User: The site on this DUF2958 domain-containing protein from Anaerolineae mixes greasy rings with charged side chains and loop backbone. How can a nanobody cover the first while satisfying the polar groups?

Target: MDMLAQVKFFTPDSNWTWYATKFDGQDIFFGLVAGLEVELGYFSLSELQEVRGPWGLPIERDLHFEPQTLRVLIKKHKHERLRQISCSKLKMK

Starting nanobody: QVQLVESGGGSVQAGGSLRLSCAASGSTYSIVSMAWFRQAPGKGREGVAVIGNYAYYADAVKGRFTISQDNAKNTLYLQMNSLKPEDTAMYYCAAYVPLRGGSSLTPGGPIFYWGQGTQVTVSS

This is the structural model for those sequences.
Amino acid sequence: MDMLAQVKFFTPDSNWTWYATKFDGQDIFFGLVAGLEVELGYFSLSELQEVRGPWGLPIERDLHFEPQTLRVLIKKHKHERLRQISCSKLKMK
Amino acid sequence: QVQLVESGGGSVQAGGSLRLSCAASGSTYSIVSMAWFRQAPGKGREGVAVIGNYAYYADAVKGRFTISQDNAKNTLYLQMNSLKPEDTAMYYCAAYVPLRGGSSLTPGGPIFYWGQGTQVTVSS
């Protein structure tokens, strides 16, 4: 999918990231979520505003994010999960 | 279940250095960040450092402490330099695992797993 993500949100003290391509003008975004999995879907602005990480930090908007296609972002996050075992996670069971 | 085991505590004179380690085991795939907390006698537990998308530090330790992770060993570290008597405390490793929230695309509230703690004592 070549939709263009315009906005990036992230958990500063955790490892989740959201990219939004559409907003309904009220509450609902469509885009990419890199959380437990890397997946497309709808997510709520009001729910994001309530998220707090372990340091109590709210979600932030990445003010330096340059618009990028979902295809590129999916590839980036899937590669990071395959190549960089060390980034923000422990994967052993 | 996640198990956390700290090591590396001890006694040191002011100005010295220590490196704490925390080994994580069990269902570690669900951990989204790790942190160090500390608790001095008669005081509440306070955050020292957290590592997620970014690292954050308590003001009292900025510039002196560094949090890091070892990719190969599921190990969290805290490098403590320029130690002061007020750094004396029991240091705890914590791992944050979010519960699923109101949707699959938004993380739920926190569950913390804690280690047993390792004592750091800094003398004048």

Expert: All structures and binding effects here are computed, not measured. Numbering runs sequentially along each chain, not by an antibody scheme. Swaps are always in the binder, and each mutant faces the parent, the best design so far.

User: Gly52 in CDR2 grazes target Pro12, Asp13 and Ser14. Leu105 in CDR3 contacts target Val33, Glu39 and Gly41, with a backbone hydrogen bond to Trp18. Do Gly52Val and Leu105Met favour complex formation?

Expert: They strongly disfavour it, by prediction. No reliable pose emerges, so contacts cannot say which swap matters.

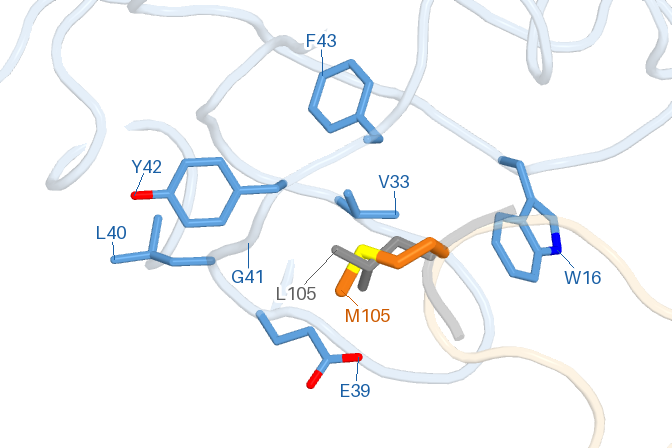
Leu105Met near target Val33, Glu39 and Gly41, with the old side chain gray, the new orange and target residues blue. These views use one predicted model apiece and draw its polar contacts as dashes; the discussion ignores those that don't recur across predictions.

User: In CDR3, Tyr96 rests on target Pro54, while Pro98 has no lasting contact. Is Tyr96Phe with Pro98Asp an upgrade?

Expert: Yes, a predicted upgrade, and both carry forward. Phe96 keeps Pro54, suggesting the hydroxyl is dispensable. Asp98 brushes target Trp16 and Leu36, and binder Val32 gains a backbone hydrogen bond to target Asn15.

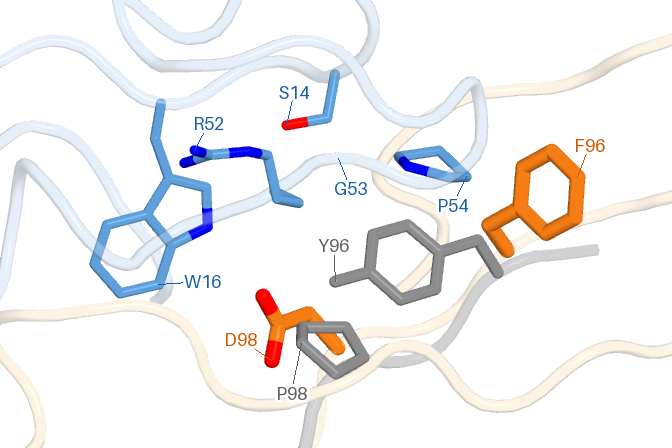
Tyr96Phe and Pro98Asp near target Trp16 and Pro54.

User: Asn53 hydrogen-bonds to the target backbone at Thr11, Pro12, Ser14 and Trp16. Phe96 meets target Pro54, and Arg100 skims Leu36. How does Asn53Tyr, Phe96Ala and Arg100Ile rank?

Expert: Far below the parent, with no trustworthy pose predicted. Tyrosine probably cannot reproduce the compact amide's bonds, though all three swaps may contribute.

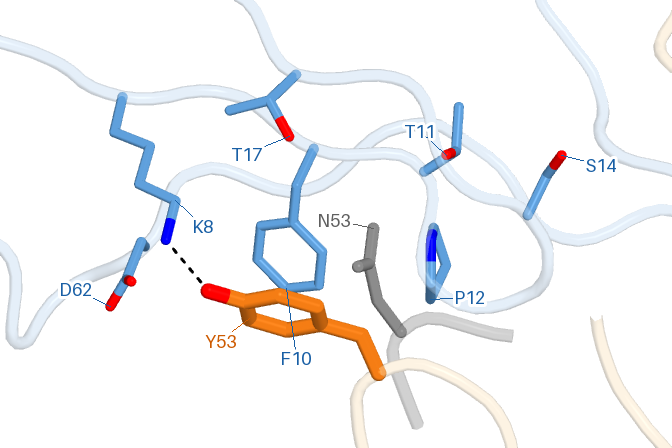
Asn53Tyr near target Thr11, Pro12 and Ser14.

User: Gly26 in CDR1 makes no regular contact, and Gly52 lies beside target Pro12 to Ser14. Would binding suffer with Gly26Met and Gly52Asn?

Expert: Yes, severely, and the modelled complex is unreliable. Position 52 is the likelier cause, being at the interface.

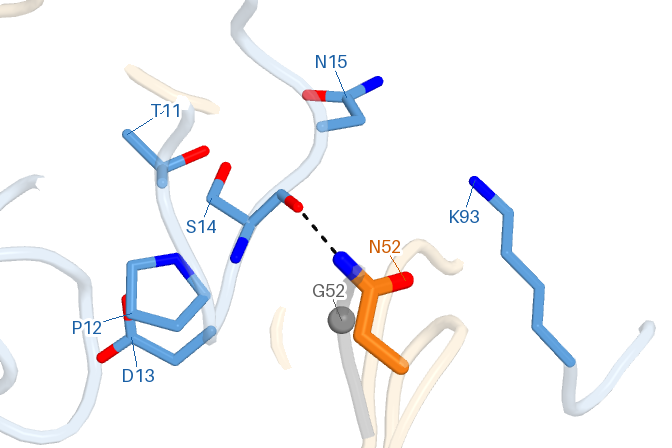
Gly52Asn near target Pro12, Asp13 and Ser14.

User: Tyr56 lies against target Pro12 and Leu57, and Ser104 grazes Trp16 and Glu39. Does Tyr56Leu with Ser104Tyr and Gly52Asn bind more tightly or loosely?

Expert: Much more loosely, as predicted, without a settled pose. Asn52 recurs, so this says little about the other swaps.

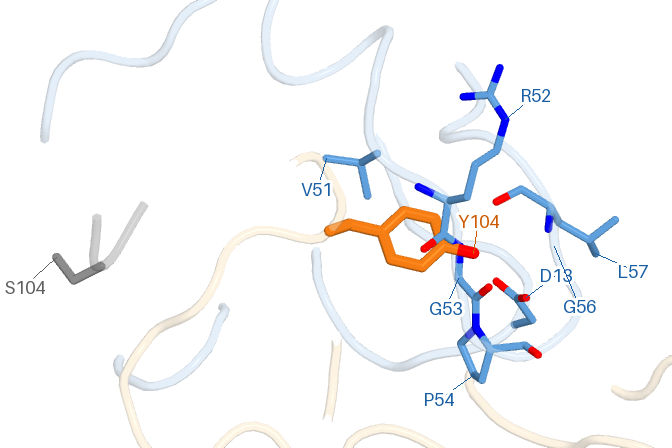
Ser104Tyr overlaid on the parent's pose, near target Val51, Arg52 and Pro54.

User: Ser33 in CDR1 hydrogen-bonds to the backbone of target Asp13. Tyr54 in CDR2 contacts target Phe10 and bonds backbone to backbone with Pro12. Ser33Val and Tyr54Met: keep or cut?

Expert: Cut; predicted binding worsens sharply. Met54 preserves both contacts. Val33 meets target Ser14 and Pro54 but loses the hydrogen bond, and binder Val32 leaves target Asn15. A branched side chain may crowd this spot.

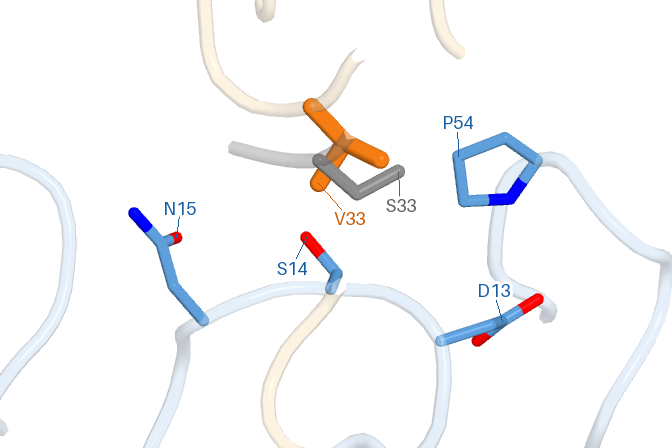
Ser33Val near target Asp13, Ser14 and Pro54.

User: Asp98 brushes target Trp16 and Leu36, while Pro107 nestles against Trp16, Trp18 and Val51. Is the complex favoured by Asp98Leu and Pro107Met?

Expert: Disfavoured, in the model. Leu98 only skims Trp16, while Met107 keeps proline's partners and adds target Thr11. Contacts don't explain the loss; proline's rigidity may matter.

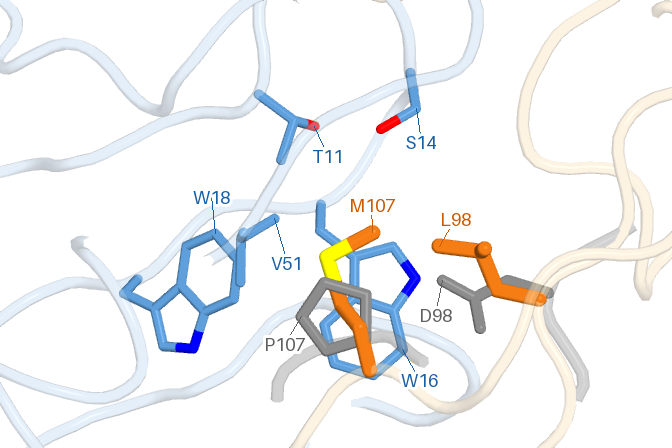
Pro107Met and Asp98Leu near target Trp16, Trp18 and Val51.

User: Val32 touches target Ser14 and Asn15, and Phe96 covers Pro54. Is Val32His with Phe96Asn an upgrade?

Expert: No, a predicted downgrade. His32 adds a hydrogen bond to Asn15 and reaches target Trp16, but Asn96 hardly meets Pro54. Losing the ring against proline plausibly outweighs those gains.

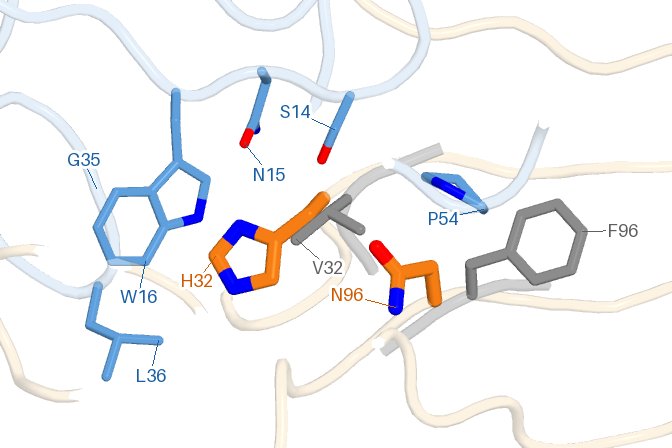
Val32His and Phe96Asn near target Asn15, Trp16 and Pro54.

User: Tyr54 contacts target Phe10 and Pro12, Tyr56 contacts Pro12 and Leu57, and Pro110 in CDR3 contacts Pro54. Where does Tyr54Arg, Tyr56His and Pro110Val rank?

Expert: Above the parent in predicted binding, so all three stay. Arg54 lies along Phe10 and Pro12 and forms a salt bridge with target Glu60. His56 keeps Leu57, and Val110 keeps Pro54. Arginine's greasy stem and charged tip seem suited here, though its share isn't isolated.

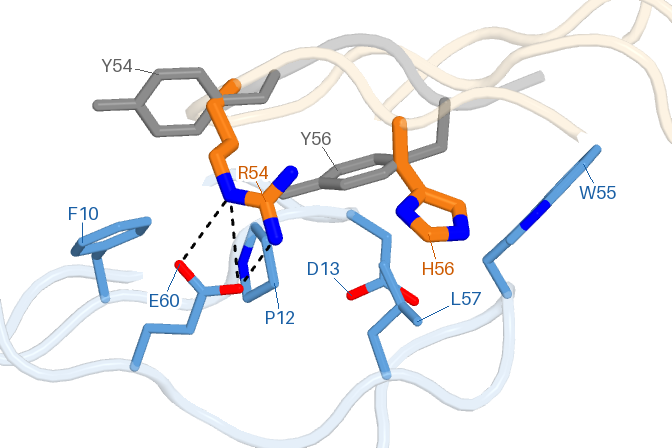
Tyr54Arg and Tyr56His near target Phe10, Leu57 and Glu60.

User: Val32 and Gly52 make backbone hydrogen bonds to target Asn15 and Pro12 respectively. Would Val32Leu and Gly52Ala hurt binding?

Expert: Yes, badly, by prediction. Ala52 presses on target Asp13 and Ser14, the pose shifts, and both bonds disappear, as does binder Asn53's backbone bond to Pro12. Even a methyl group may be too much here.

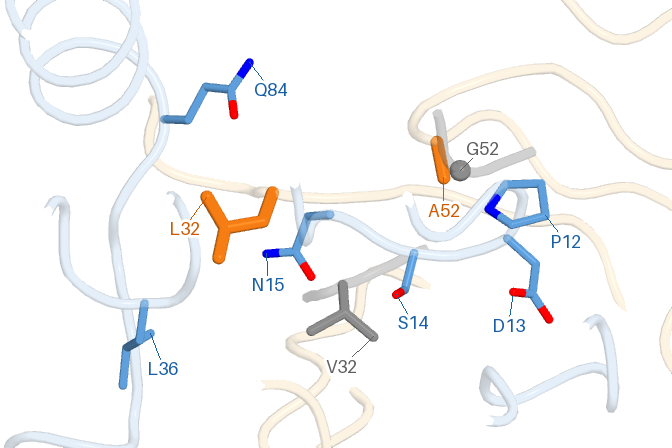
Gly52Ala and Val32Leu near target Pro12, Asp13 and Asn15.

User: Ser33 bonds to target Asp13, and Phe96 touches target Pro54 and Trp55. Tighter or looser with Ser33Ala and Phe96Trp?

Expert: Looser, the prediction says. Ala33 loses the hydrogen bond, and Trp96 finds no new partner for its extra bulk. Either could be responsible.

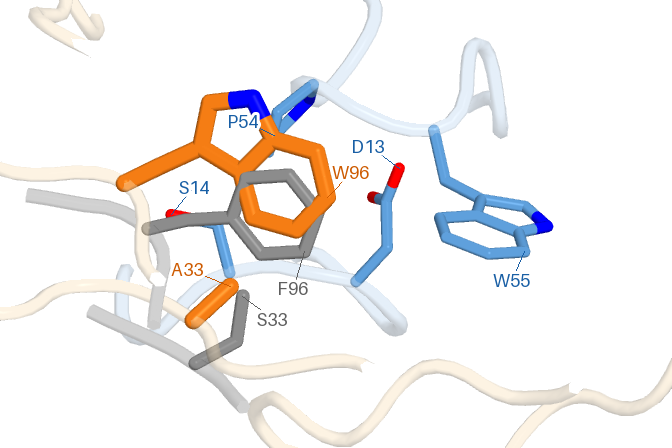
Phe96Trp and Ser33Ala near target Asp13, Pro54 and Trp55.

User: Gly26 grazes target Ser88. Leu105 contacts target Val33 and Glu39 and bonds to Trp18. What's the call on Gly26Asp and Leu105Val?

Expert: Indifferent; predicted binding is about flat, and the parent stays. Asp26 has no steady partner. Val105 gives up the side-chain contacts but retains the backbone bond, which may be what matters more.

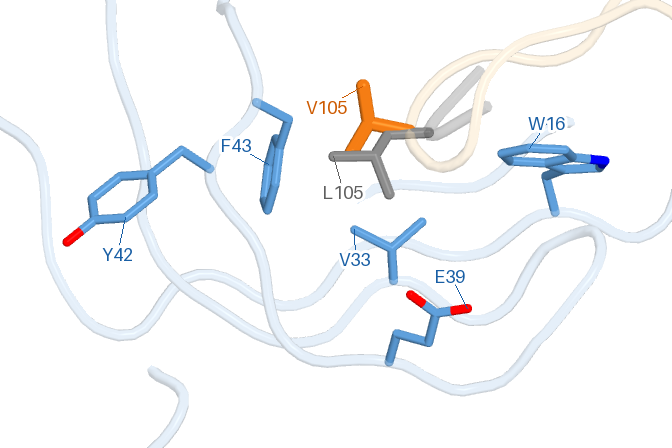
Leu105Val near target Trp16, Val33 and Glu39.

User: Ser33 has its bond to target Asp13, and Ser104 only brushes Trp16 and Glu39. Do Ser33Gly and Ser104Arg favour the complex?

Expert: Favoured, computationally, and both enter the parent. Arg104 forms a salt bridge with Glu39, and binder framework residues Asn71 and Ala72 reach target Arg83 and Cys87. Gly33 loses the hydrogen bond, so that bond is not essential. Charge pairing may drive the gain, or glycine may allow a closer fit.

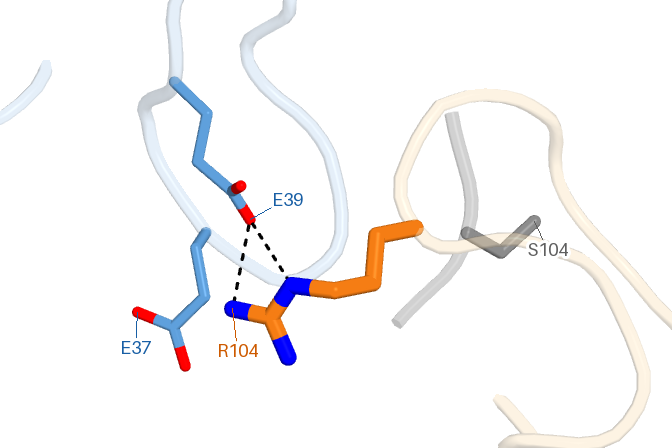
Ser104Arg near target Glu37 and Glu39.

User: Gly52 bonds to target Pro12, and Arg104 pairs with Glu39. Is Gly52Ser with Arg104Lys an upgrade?

Expert: No, a steep predicted downgrade with no dependable pose. Lysine keeps the charge, which points toward position 52 without clearing lysine.

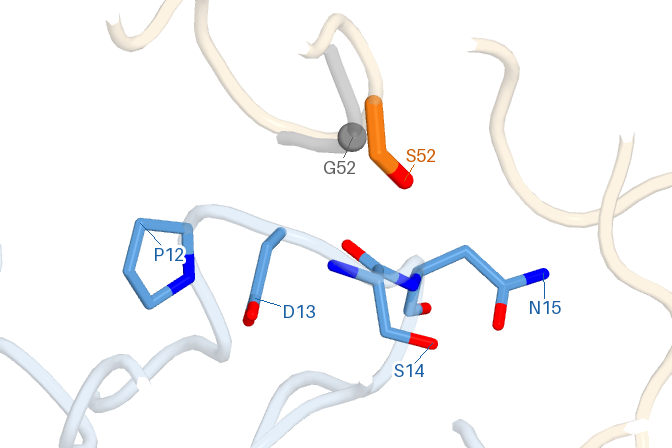
Gly52Ser near target Pro12, Asp13 and Ser14.

User: Ser27 in CDR1 skims target Ser88, and Gly52 holds Pro12. How does Ser27Thr with Gly52Leu rank?

Expert: Far below the parent, and the predicted pose is uncertain. The threonine is a mild, peripheral change, so crowding by leucine seems likelier.

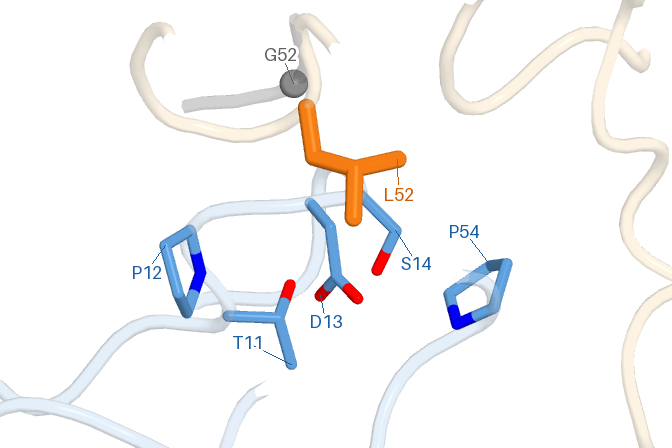
Gly52Leu overlaid on the parent's pose, near target Pro12, Asp13 and Ser14.

User: Phe96 covers target Pro54, while Arg100 and Arg104 form salt bridges with target Glu37 and Glu39. Would binding suffer with Phe96Glu, Arg100Leu and Arg104Tyr?

Expert: Yes, heavily, in the model. Glu96 keeps Pro54 and hydrogen-bonds to target Trp55, but Leu100 loses contact and Tyr104 lies on target Val33 instead. Removing two positive charges and adding a negative one probably suits this acidic surface poorly.

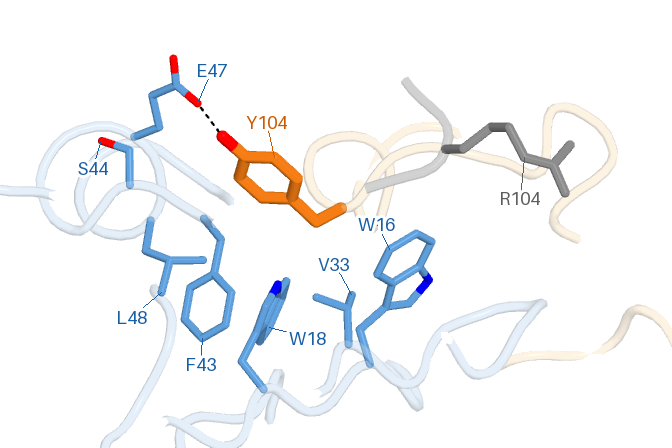
Arg104Tyr near target Trp18 and Val33, with the parent overlaid on the mutant's pose.

User: Val32 holds target Asn15, Gly52 holds Pro12, and Val110 touches Pro54. Tighter or looser with Val32Asp, Gly52Ser and Val110Ser?

Expert: Far looser, by prediction. Asp32 gains a salt bridge with target Lys91, Ser52 bonds to the backbone of target Ser14, and Ser110 keeps Pro54. Yet the backbone bonds to Asn15 and Pro12 from 32 and 52 vanish, suggesting the new contacts come with a poorer fit.

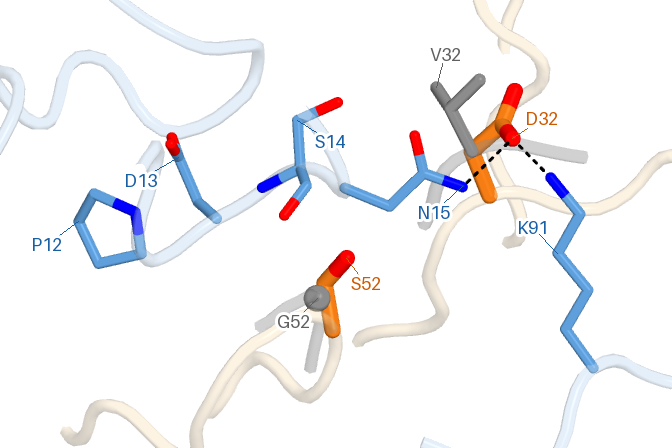
Gly52Ser and Val32Asp near target Ser14, Asn15 and Lys91.

User: Gly52 bonds to target Pro12, Arg104 pairs with Glu39, and Thr106 lightly meets Trp16, Trp18, Glu47 and Leu48. Keep or cut Gly52Asp, Arg104Gly and Thr106Val?

Expert: Cut; predicted binding collapses and no credible pose remains. An acid beside target Asp13 and the loss of arginine are both plausible causes.

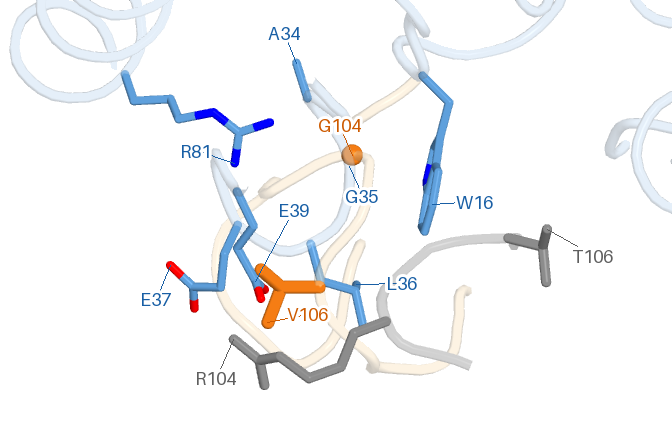
Thr106Val and Arg104Gly overlaid on the parent's pose, near target Trp16, Glu37 and Glu39.

User: Asp98 now hydrogen-bonds to target Trp16, Arg104 pairs with Glu39, and Pro107 contacts Trp16, Trp18 and Val51. Do Asp98Ser, Arg104Lys and Pro107Leu favour the complex?

Expert: They disfavour it, as modelled. Ser98 loses the hydrogen bond, Lys104 misses Glu39, and Leu107 trades Trp18 for target Thr11. Binder Leu105 also loses its bond to Trp18. Positive charge alone apparently doesn't secure the salt bridge.

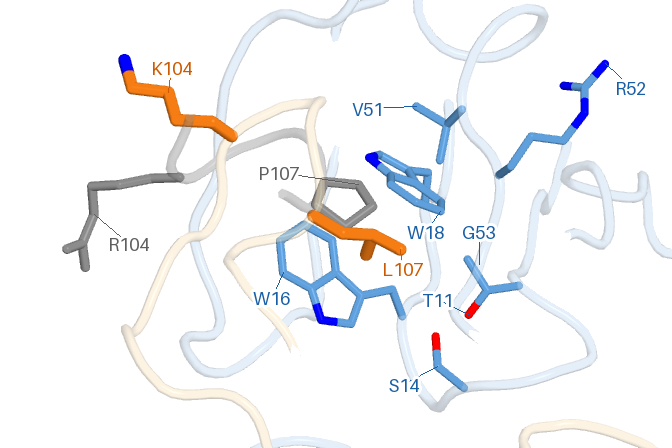
Pro107Leu and Arg104Lys near target Thr11, Trp16 and Trp18.

User: Which design is best overall, and what does this target want?

Expert: The best carries Ser33Gly, Tyr54Arg, Tyr56His, Tyr96Phe, Pro98Asp, Ser104Arg and Pro110Val. It is predicted to bind far better than the start, with a confidently modelled interface.

Final nanobody: QVQLVESGGGSVQAGGSLRLSCAASGSTYSIVGMAWFRQAPGKGREGVAVIGNRAHYADAVKGRFTISQDNAKNTLYLQMNSLKPEDTAMYYCAAFVDLRGGSRLTPGGVIFYWGQGTQVTVSS

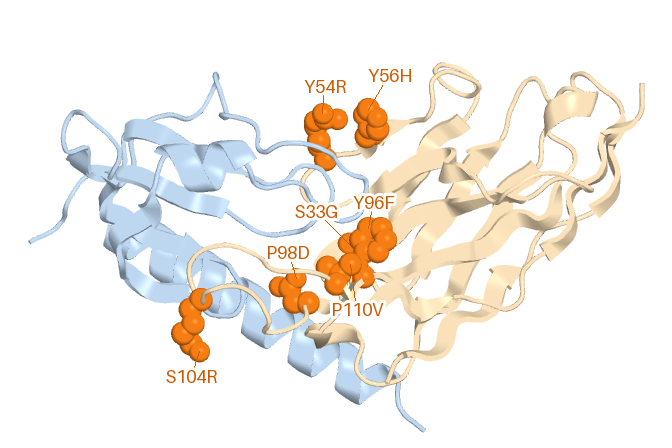
The final complex, target pale blue and binder pale orange, with side chains that differ from the start as orange spheres.

The predictions favour a close backbone fit to the target loop from Thr11 to Trp16, made by binder Val32, Gly52 and Asn53, with little bulk at 33. They favour arginines at binder 54, 100 and 104, facing target Glu60, Glu37 and Glu39. For the greasy patches, they favour Phe96 against target Pro54 and Pro107 against Trp16, Trp18 and Val51, with Asp98 bonding to Trp16. Binder 105 tolerates valine while keeping its backbone bond to Trp18.

Above all, they argue against a side chain at binder 52, since every such mutant fares far worse. They also discourage removing the arginines or replacing Phe96 or Pro107. Because swaps always come in groups, these assignments remain inferences.